The target is a dynein light chain from flowering plants (Mesangiospermae).

Target sequence: MLEGKALIDDTDMPLKMQIQAMASASQALDLYDVLDCKSIAAHIKKDFDTRYGNGWQCVVGSNFGCFFTHTKGSFIYFTLETLNFLIFKGASSPPSSP

Starting nanobody, numbered sequentially along its chain: EVQLLESGGGEVQPGGSLRLSCAASGSSIGYAIMSWYRQAPGKQREWVSTIFGRIITMYAESVKGRFTISRDNAKNTLYLQMSSLRAEDTAVYYCARLELPTNPGEPDTDYWGQGTLVTVKP

This is the structural model for those sequences.
């Protein structure tokens, strides 16, 4: 049995939001097979949209690269068990004309 | 109704150890988000450690490697094992059950114990 220790790699979220991110991931792992990354990510995204308003994105997997823009205070990247979790809210400002 | 009761605080020399307990009643802590916070005189309450899920633990940087959070679901009790204690660890330690709102705009419904005083003598 894996220990389930969470390791935060990087974040700018407030503490309670960091706790909720990892709690949501832990709950998803209780509900879904660790190989079902799409269902895990959907669970976490839905939870964050419900709690904090729409616009959240979630990526779950064992090996991925990513590059993204996020609003301040709305980003966490962490490892739980064998999976990496990225949760962020994209920038909400409309694009400016050059 | 969830009730939390801390115990185990006291005076200790620098480098010493203490184990804090938080007895919960009214609901199981087995799936709950359980935390320790502390408040030194004249300071804001600060987060110390959280346990949730199966055995997922988080620690404030200032206590990593010295404090260990755990729980015993059969006794419905949360623990904080503190070692290598320092003067800056002197504070009232609070047990908390975090109940984050499920909708935007809902109030926090966190549950808090009364606190237990830990004094690390200079």
């Amino acid at each position: 049995m894996l220990e389930g220790k969470a390791l935060i790699d990087d974040t700018d979220m407030p503490l309670k939001m960091q706790i909720q991110a990892m709690a949501s991931a832990s709950q998803a792992l209780d509900l879904y097979d660790v190989l079902d990354c799409k269902s895990i990510a959907a669970h976490i995204k839905k939870d964050f949209d419900t709690r904090y308003g729409n616009g959240w994105q979630c990526v779950v997997g064992s090996n991925f690269g990513c590059f993204f823009t996020h609003t301040k205070g709305s980003f966490i990247y962490f490892t739980l068990e064998t999976l990496n979790f990225l949760i962020f809210k994209g920038a909400s400002s409309p694009p400016s004309s050059p | 109704e969830v009730q939390l009761l801390e115990s185990g605080g006291g005076e200790v020399q620098p480098g010493g150890s203490l184990r804090l307990s938080c007895a919960a009643s009214g609901s199981s802590i087995g799936y709950a988000i359980m935390s320790w916070y502390r408040q030194a005189p004249g300071k804001q309450r600060e987060w110390v450690s959280t346990i949730f899920g199966r055995i997922i633990t988080m620690y404030a940087e200032s206590v990593k490697g010295r404090f260990t959070i755990s729980r015993d679901n059969a006794k419905n009790t949360l623990y904080l094992q503190m070692s290598s204690l320092r003067a800056e660890d002197t504070a009232v330690y609070y047990c908390a059950r975090l109940e984050l709102p499920t909708n935007p705009g809902e109030p926090d419904t966190d549950y808090w114990g009364q606190g237990t005083l830990v004094t690390v003598k200079p």

Every structure and every effect on binding described here is computed, not measured.

## Variant 1

Ile56→Val shortens a residue in the binder's CDR2 loop that rests against target Gly4 and Leu80. Predicted binding is essentially unchanged, and the starting design is retained. Valine keeps only the Leu80 contact, suggesting that the extra methyl group contributes little.

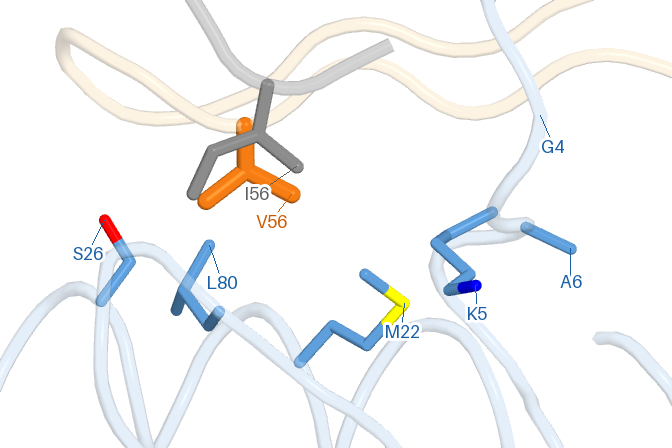
Ile56→Val, with the old side chain gray, the new one orange, and target residues including Gly4 and Leu80 blue. The close-ups each come from a single predicted structure, whose polar contacts are dashed; only those that persist from model to model count as bonds in the text.

## Variant 2

Phe52→Leu is combined with Asn103→Tyr in CDR3. The phenylalanine lies against target Met22 and Ala23, while the asparagine only grazes target Thr50 and Arg51. Predicted binding is greatly improved, and both substitutions are carried forward. Leu52 covers the same two helix residues, and Tyr103 packs against target Thr50. A better fit on the helix, the added ring contact, or both could be responsible.

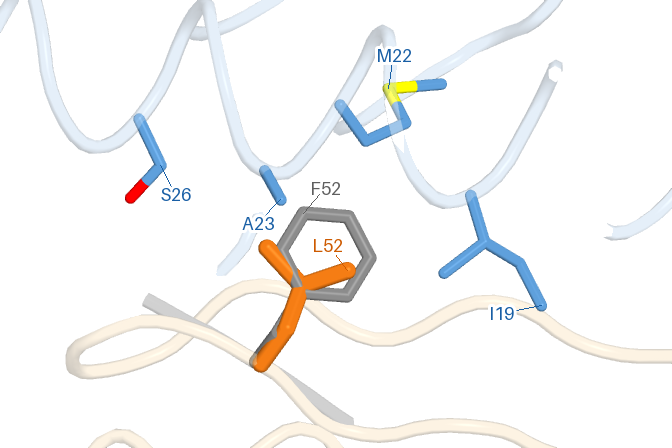
Phe52→Leu beside target Ile19, Met22, Ala23 and Ser26.

## Variant 3

This variant carries Arg54→Tyr, Thr102→Pro and Pro104→Leu. Arg54 forms a salt bridge with target Asp30, Thr102 brushes target Thr50 and Arg51, and Pro104 leans on Arg51. The set is predicted to be harmful and is discarded. Tyr54 has no steady partner and Pro102 remains peripheral, although Leu104 gains a backbone hydrogen bond with target Arg51 and contact with Tyr52. The loss cannot be assigned to one substitution.

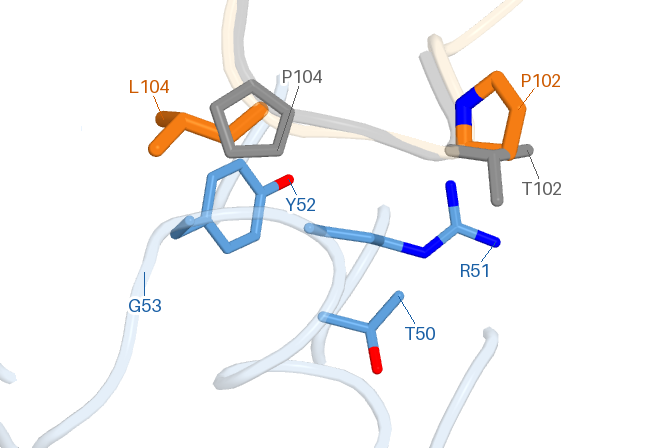
Pro104→Leu and Thr102→Pro near target Thr50, Arg51 and Tyr52.

## Variant 4

Thr50→Tyr, Ile55→Asn and Ile56→Ser all alter CDR2. In the best design so far, binder Thr50 contacts target Ile19, Ile55 meets target Glu3 and Gly4, and Ile56 meets target Ser26 and Leu80. The modelled interface deteriorates sharply, and the variant is dropped. It cannot be placed reliably on the target. Crowding by tyrosine and lost hydrophobic packing with serine are both plausible causes.

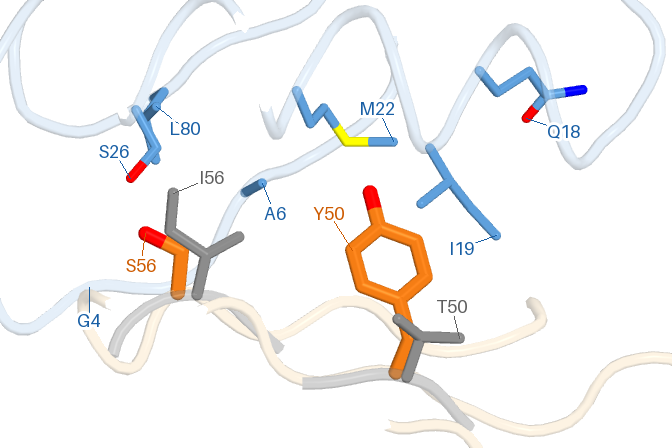
Ile56→Ser and Thr50→Tyr, with target Ile19, Met22, Ser26 and Leu80.

## Variant 5

Leu100→Tyr and Pro104→His replace CDR3 residues that touch, respectively, target Lys16 and Gln20, and target Arg51. Predicted binding is greatly reduced, so neither is kept. Tyr100 contacts target Gln20, Ala23 and Arg51 but leaves Lys16, while His104 only skims target Thr50. The larger rings may disturb how the loop sits.

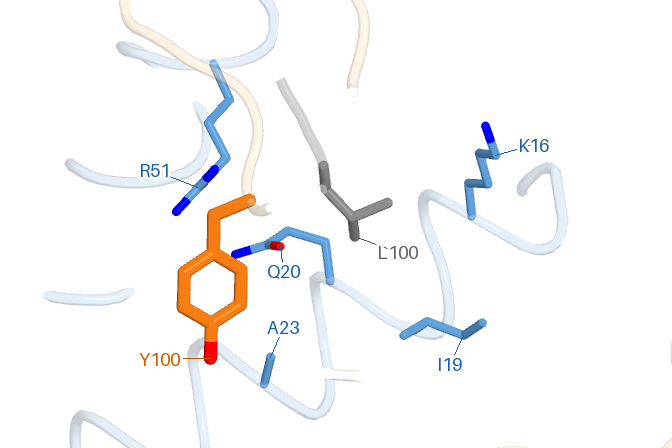
Leu100→Tyr among target Lys16, Gln20, Ala23 and Arg51.

## Variant 6

Ile55→Tyr, Ile56→Val and Thr102→Gln are made together. Ile55 rests on target Glu3 and Gly4, Ile56 rests on target Ser26 and Leu80, and Thr102 scarcely reaches target Thr50 and Arg51. The modelled interface improves, making this the best design so far.

Tyr55 and Gln102 make only marginal contacts, Val56 retains Leu80, and binder Pro104 now also meets target Tyr52. These contacts do not clearly explain the gain.

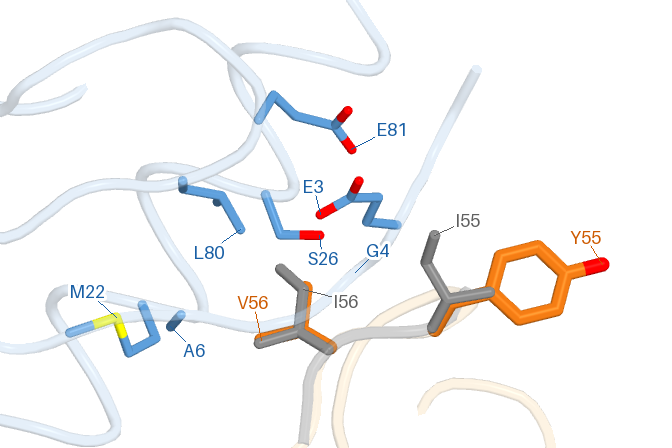
Ile56→Val and Ile55→Tyr near target Glu3, Gly4, Ser26 and Leu80.

## Variant 7

Gln102→Thr reverses one of those substitutions, at a residue that lightly touches target Thr50 and Arg51. The reversal is predicted to be harmless, but without a gain Gln102 stays. Threonine is equally peripheral, and binder Pro104 loses target Tyr52. Neither the glutamine nor that contact appears necessary for the preceding improvement.

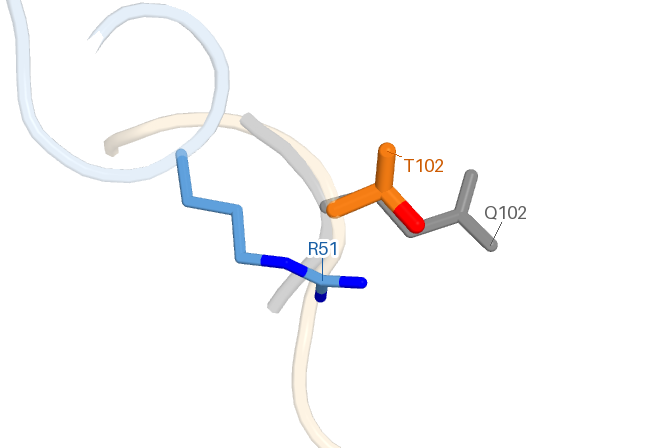
Gln102→Thr beside target Arg51.

## Variant 8

Tyr55→Phe removes the hydroxyl from a ring that grazes target Glu3 and Gly4. Predicted binding is about the same, and tyrosine remains. Phe55 settles against target Glu81, while binder Pro104 again loses target Tyr52. The hydroxyl seems to matter little.

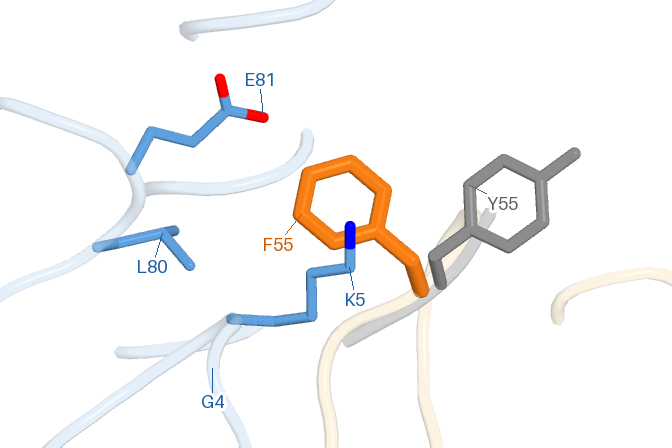
Tyr55→Phe near target Gly4, Lys5, Leu80 and Glu81.

## Variant 9

Val56→Ile accompanies Pro101→Leu and Tyr103→Phe. Val56 contacts target Leu80, the Pro101 backbone hydrogen-bonds to target Arg51, and Tyr103 lies against target Thr50. Together they are predicted to be very harmful, and none is adopted.

Ile56 adds target Gly4 and Ser26, but Leu101 and Phe103 hardly reach their partners. The backbone bond to Arg51 passes to binder Leu100, Arg54 loses its salt bridge to target Asp30, and Pro104 loses target Tyr52. Since isoleucine and valine are interchangeable in variant 1, the CDR3 pair is the likelier cause, perhaps through loss of proline's rigidity or tyrosine's hydroxyl.

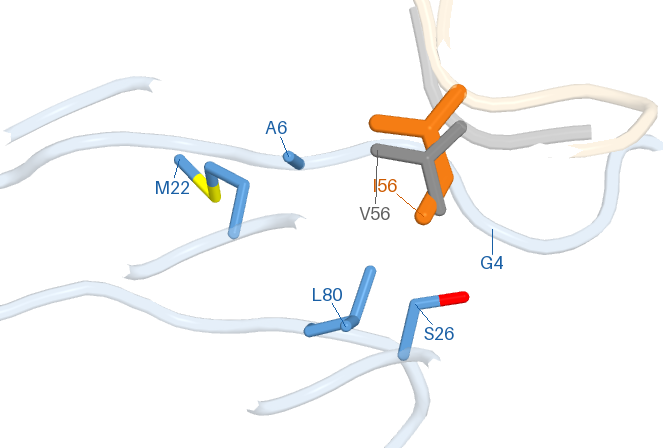
Val56→Ile with target Gly4, Ser26 and Leu80.

## Variant 10

Thr50→Arg and Leu52→Thr change binder residues that cover target Ile19, Met22 and Ala23. Predicted binding is severely reduced, and the pair is rejected. No dependable binding arrangement emerges. This nonpolar helix face probably accommodates a long charged side chain poorly, and threonine offers it less hydrophobic surface than leucine does.

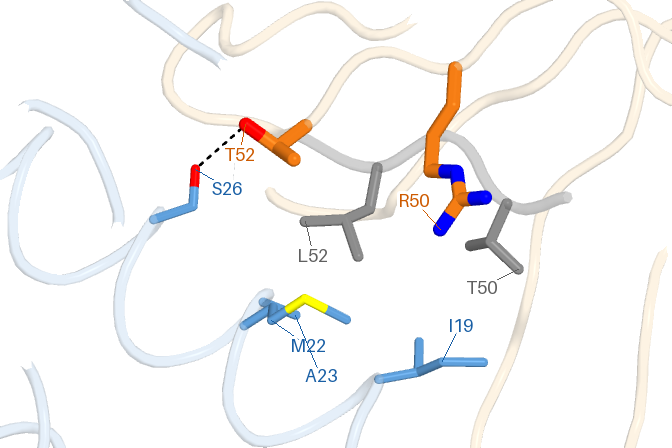
Leu52→Thr and Thr50→Arg with target Ile19, Met22 and Ala23.

## Variant 11

Tyr55→Trp enlarges the ring loosely adjoining target Glu3 and Gly4, while Leu100→Tyr replaces the leucine on target Lys16 and Gln20. The modelled interface deteriorates, so the best design so far stands.

Trp55 merely brushes target Leu2. Tyr100 keeps both of leucine's partners and adds target Ile19 and a backbone hydrogen bond to Arg51, but binder Pro104 leaves target Arg51 and Tyr52. Both variants containing Tyr100 fare poorly, which suggests that it unsettles CDR3, although neither tests it alone.

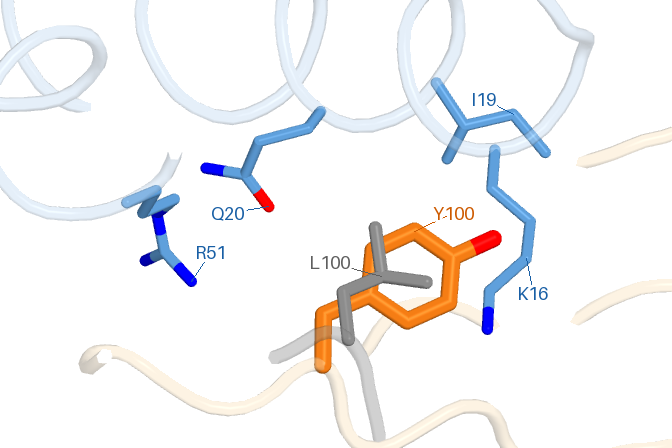
Leu100→Tyr beside target Lys16, Ile19, Gln20 and Arg51.

## Variant 12

Arg54→Gly removes the side chain that pairs with target Asp30. This leaves predicted binding essentially unchanged, and arginine is retained. Glycine makes no lasting contact, so the salt bridge may bring little net benefit, as is common when water competes for the charges. Glycine's backbone freedom could also offset the loss.

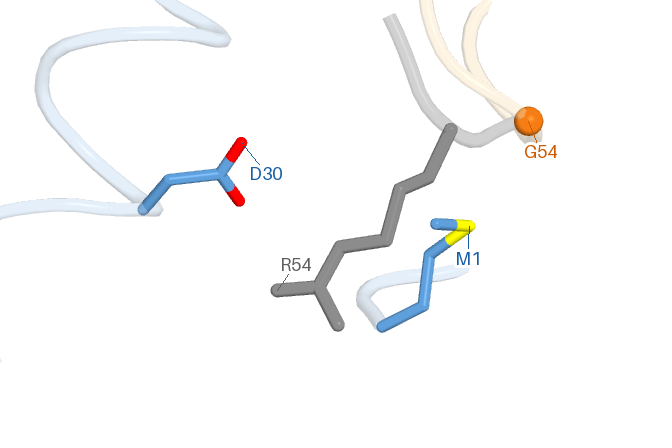
Arg54→Gly with target Met1 and Asp30.

## Variant 13

Ile33→Phe in CDR1 is paired with Tyr103→Gln. The isoleucine sits against target Ile19, and the tyrosine against target Thr50. The combination is predicted to be highly harmful and is set aside. Its position on the target is uncertain, so new contacts cannot be read. Phenylalanine may crowd the helix, or glutamine may fail to replace the ring's packing.

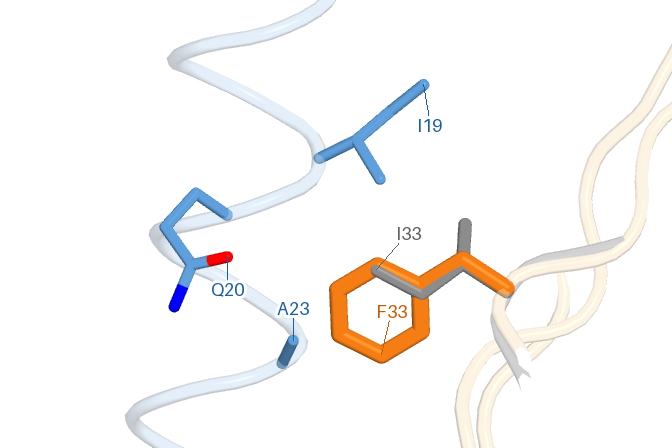
Ile33→Phe near target Ile19, Gln20 and Ala23, with the variant superimposed on the earlier design's pose.

## Variant 14

Arg54→Asn puts a short, neutral amide in place of the charged partner of target Asp30. Predicted binding is reduced, and Arg54 stays. Asn54 still hydrogen-bonds to Asp30. Because glycine is tolerated here, lost charge alone is an inadequate explanation. Asparagine might instead favor a less suitable loop shape.

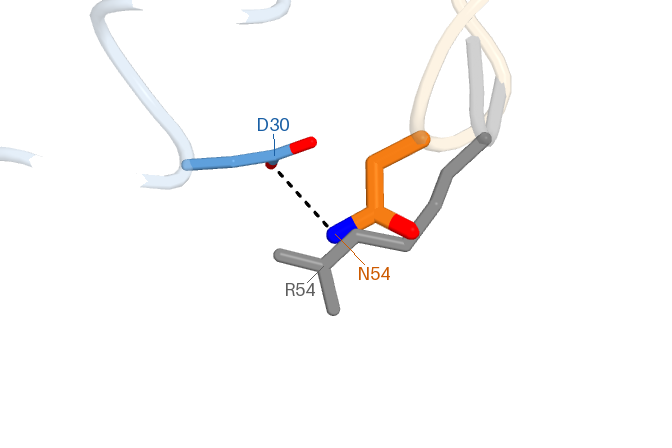
Arg54→Asn beside target Asp30.

## Variant 15

Thr50→Ser and Met58→Ile alter two binder residues touching target Ile19, with the methionine also reaching target Met22. With this pair the modelled interface deteriorates, and neither is carried forward.

Ser50 scarcely reaches Ile19, and Ile58 contacts target Ala6 and Met22. Binder Val56 gains target Ser26, and binder Thr57 forms a backbone hydrogen bond with Ala6. These additions apparently fail to compensate for poorer coverage of Ile19.

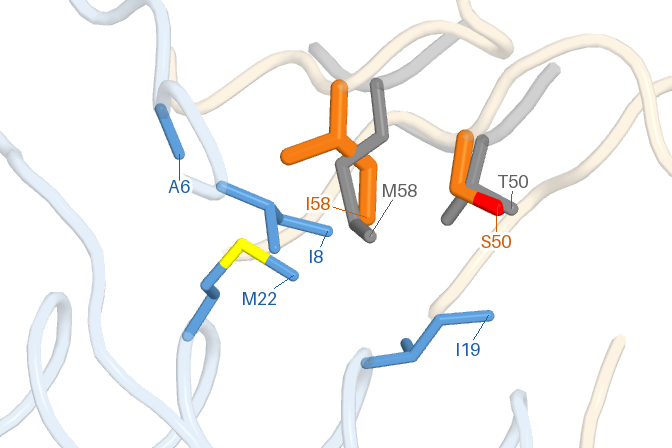
Met58→Ile and Thr50→Ser near target Ala6, Ile8, Ile19 and Met22.

## Variant 16

Tyr55→Asn exchanges the ring that skims target Glu3 and Gly4 for a small polar group. The substitution is predicted to be helpful and is kept.

Asn55 itself only grazes Gly4. However, the backbone of binder Gly53 now hydrogen-bonds to target Ser26, and Arg54 lies against target Ser26 and Leu29. The benefit is probably indirect, with asparagine letting CDR2 settle onto the helix. The same residue appears in variant 4, showing how a combination can conceal a useful substitution.

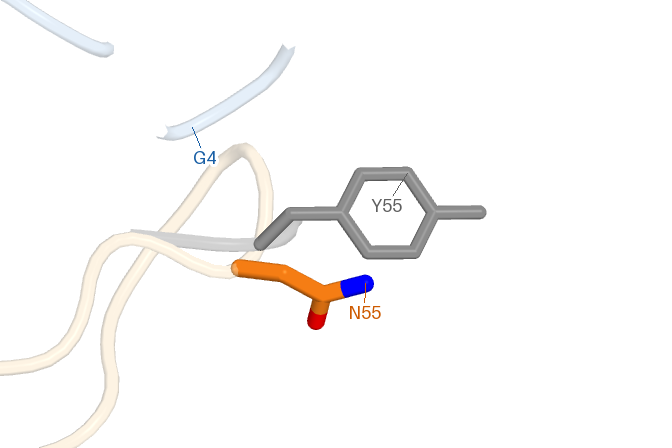
Tyr55→Asn beside target Gly4.

## The resulting design

Variant 16 is the best overall, with a confidently modelled interface and greatly improved predicted binding relative to the start. It carries Phe52→Leu, Ile55→Asn, Ile56→Val, Thr102→Gln and Asn103→Tyr.

Its sequence is: EVQLLESGGGEVQPGGSLRLSCAASGSSIGYAIMSWYRQAPGKQREWVSTILGRNVTMYAESVKGRFTISRDNAKNTLYLQMSSLRAEDTAVYYCARLELPQYPGEPDTDYWGQGTLVTVKP

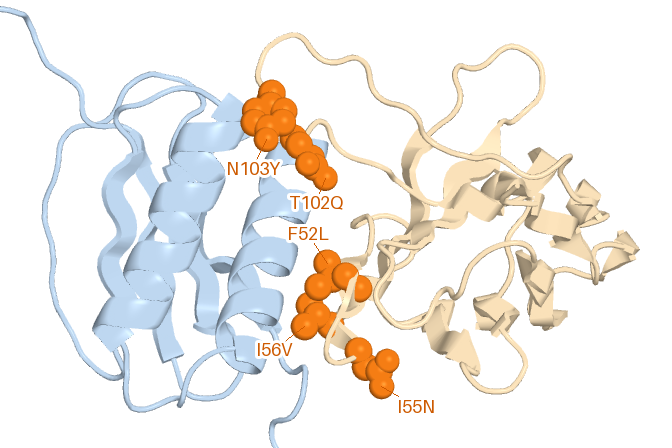
The final complex, with the target pale blue, the binder pale orange, and side chains that differ from the start as orange spheres.

## What this target wants from a binder

The predictions favor close, largely nonpolar packing on the target helix bearing Leu15, Ile19, Met22 and Ala23. Binder Ile33, Trp47, Thr50, Leu52 and Met58 supply it. Combinations that enlarge position 33 or 50, or pull away from Ile19, reduce predicted binding.

In CDR3, the favored arrangement has Leu100 against target Lys16 and Gln20, Pro101 and Pro104 at target Arg51, and Tyr103 on target Thr50. Variants that replace any of these four fare worse, though always alongside other substitutions. Binder Asp108 and Asp110 form salt bridges with Lys16, but their importance is untested.

The binder's edges are more permissive. Position 56 accepts valine or isoleucine, and 102 accepts threonine or glutamine. Near target Asp30, position 54 tolerates arginine or glycine, but asparagine is best avoided. At neighboring position 55, the predictions prefer asparagine to an aromatic ring.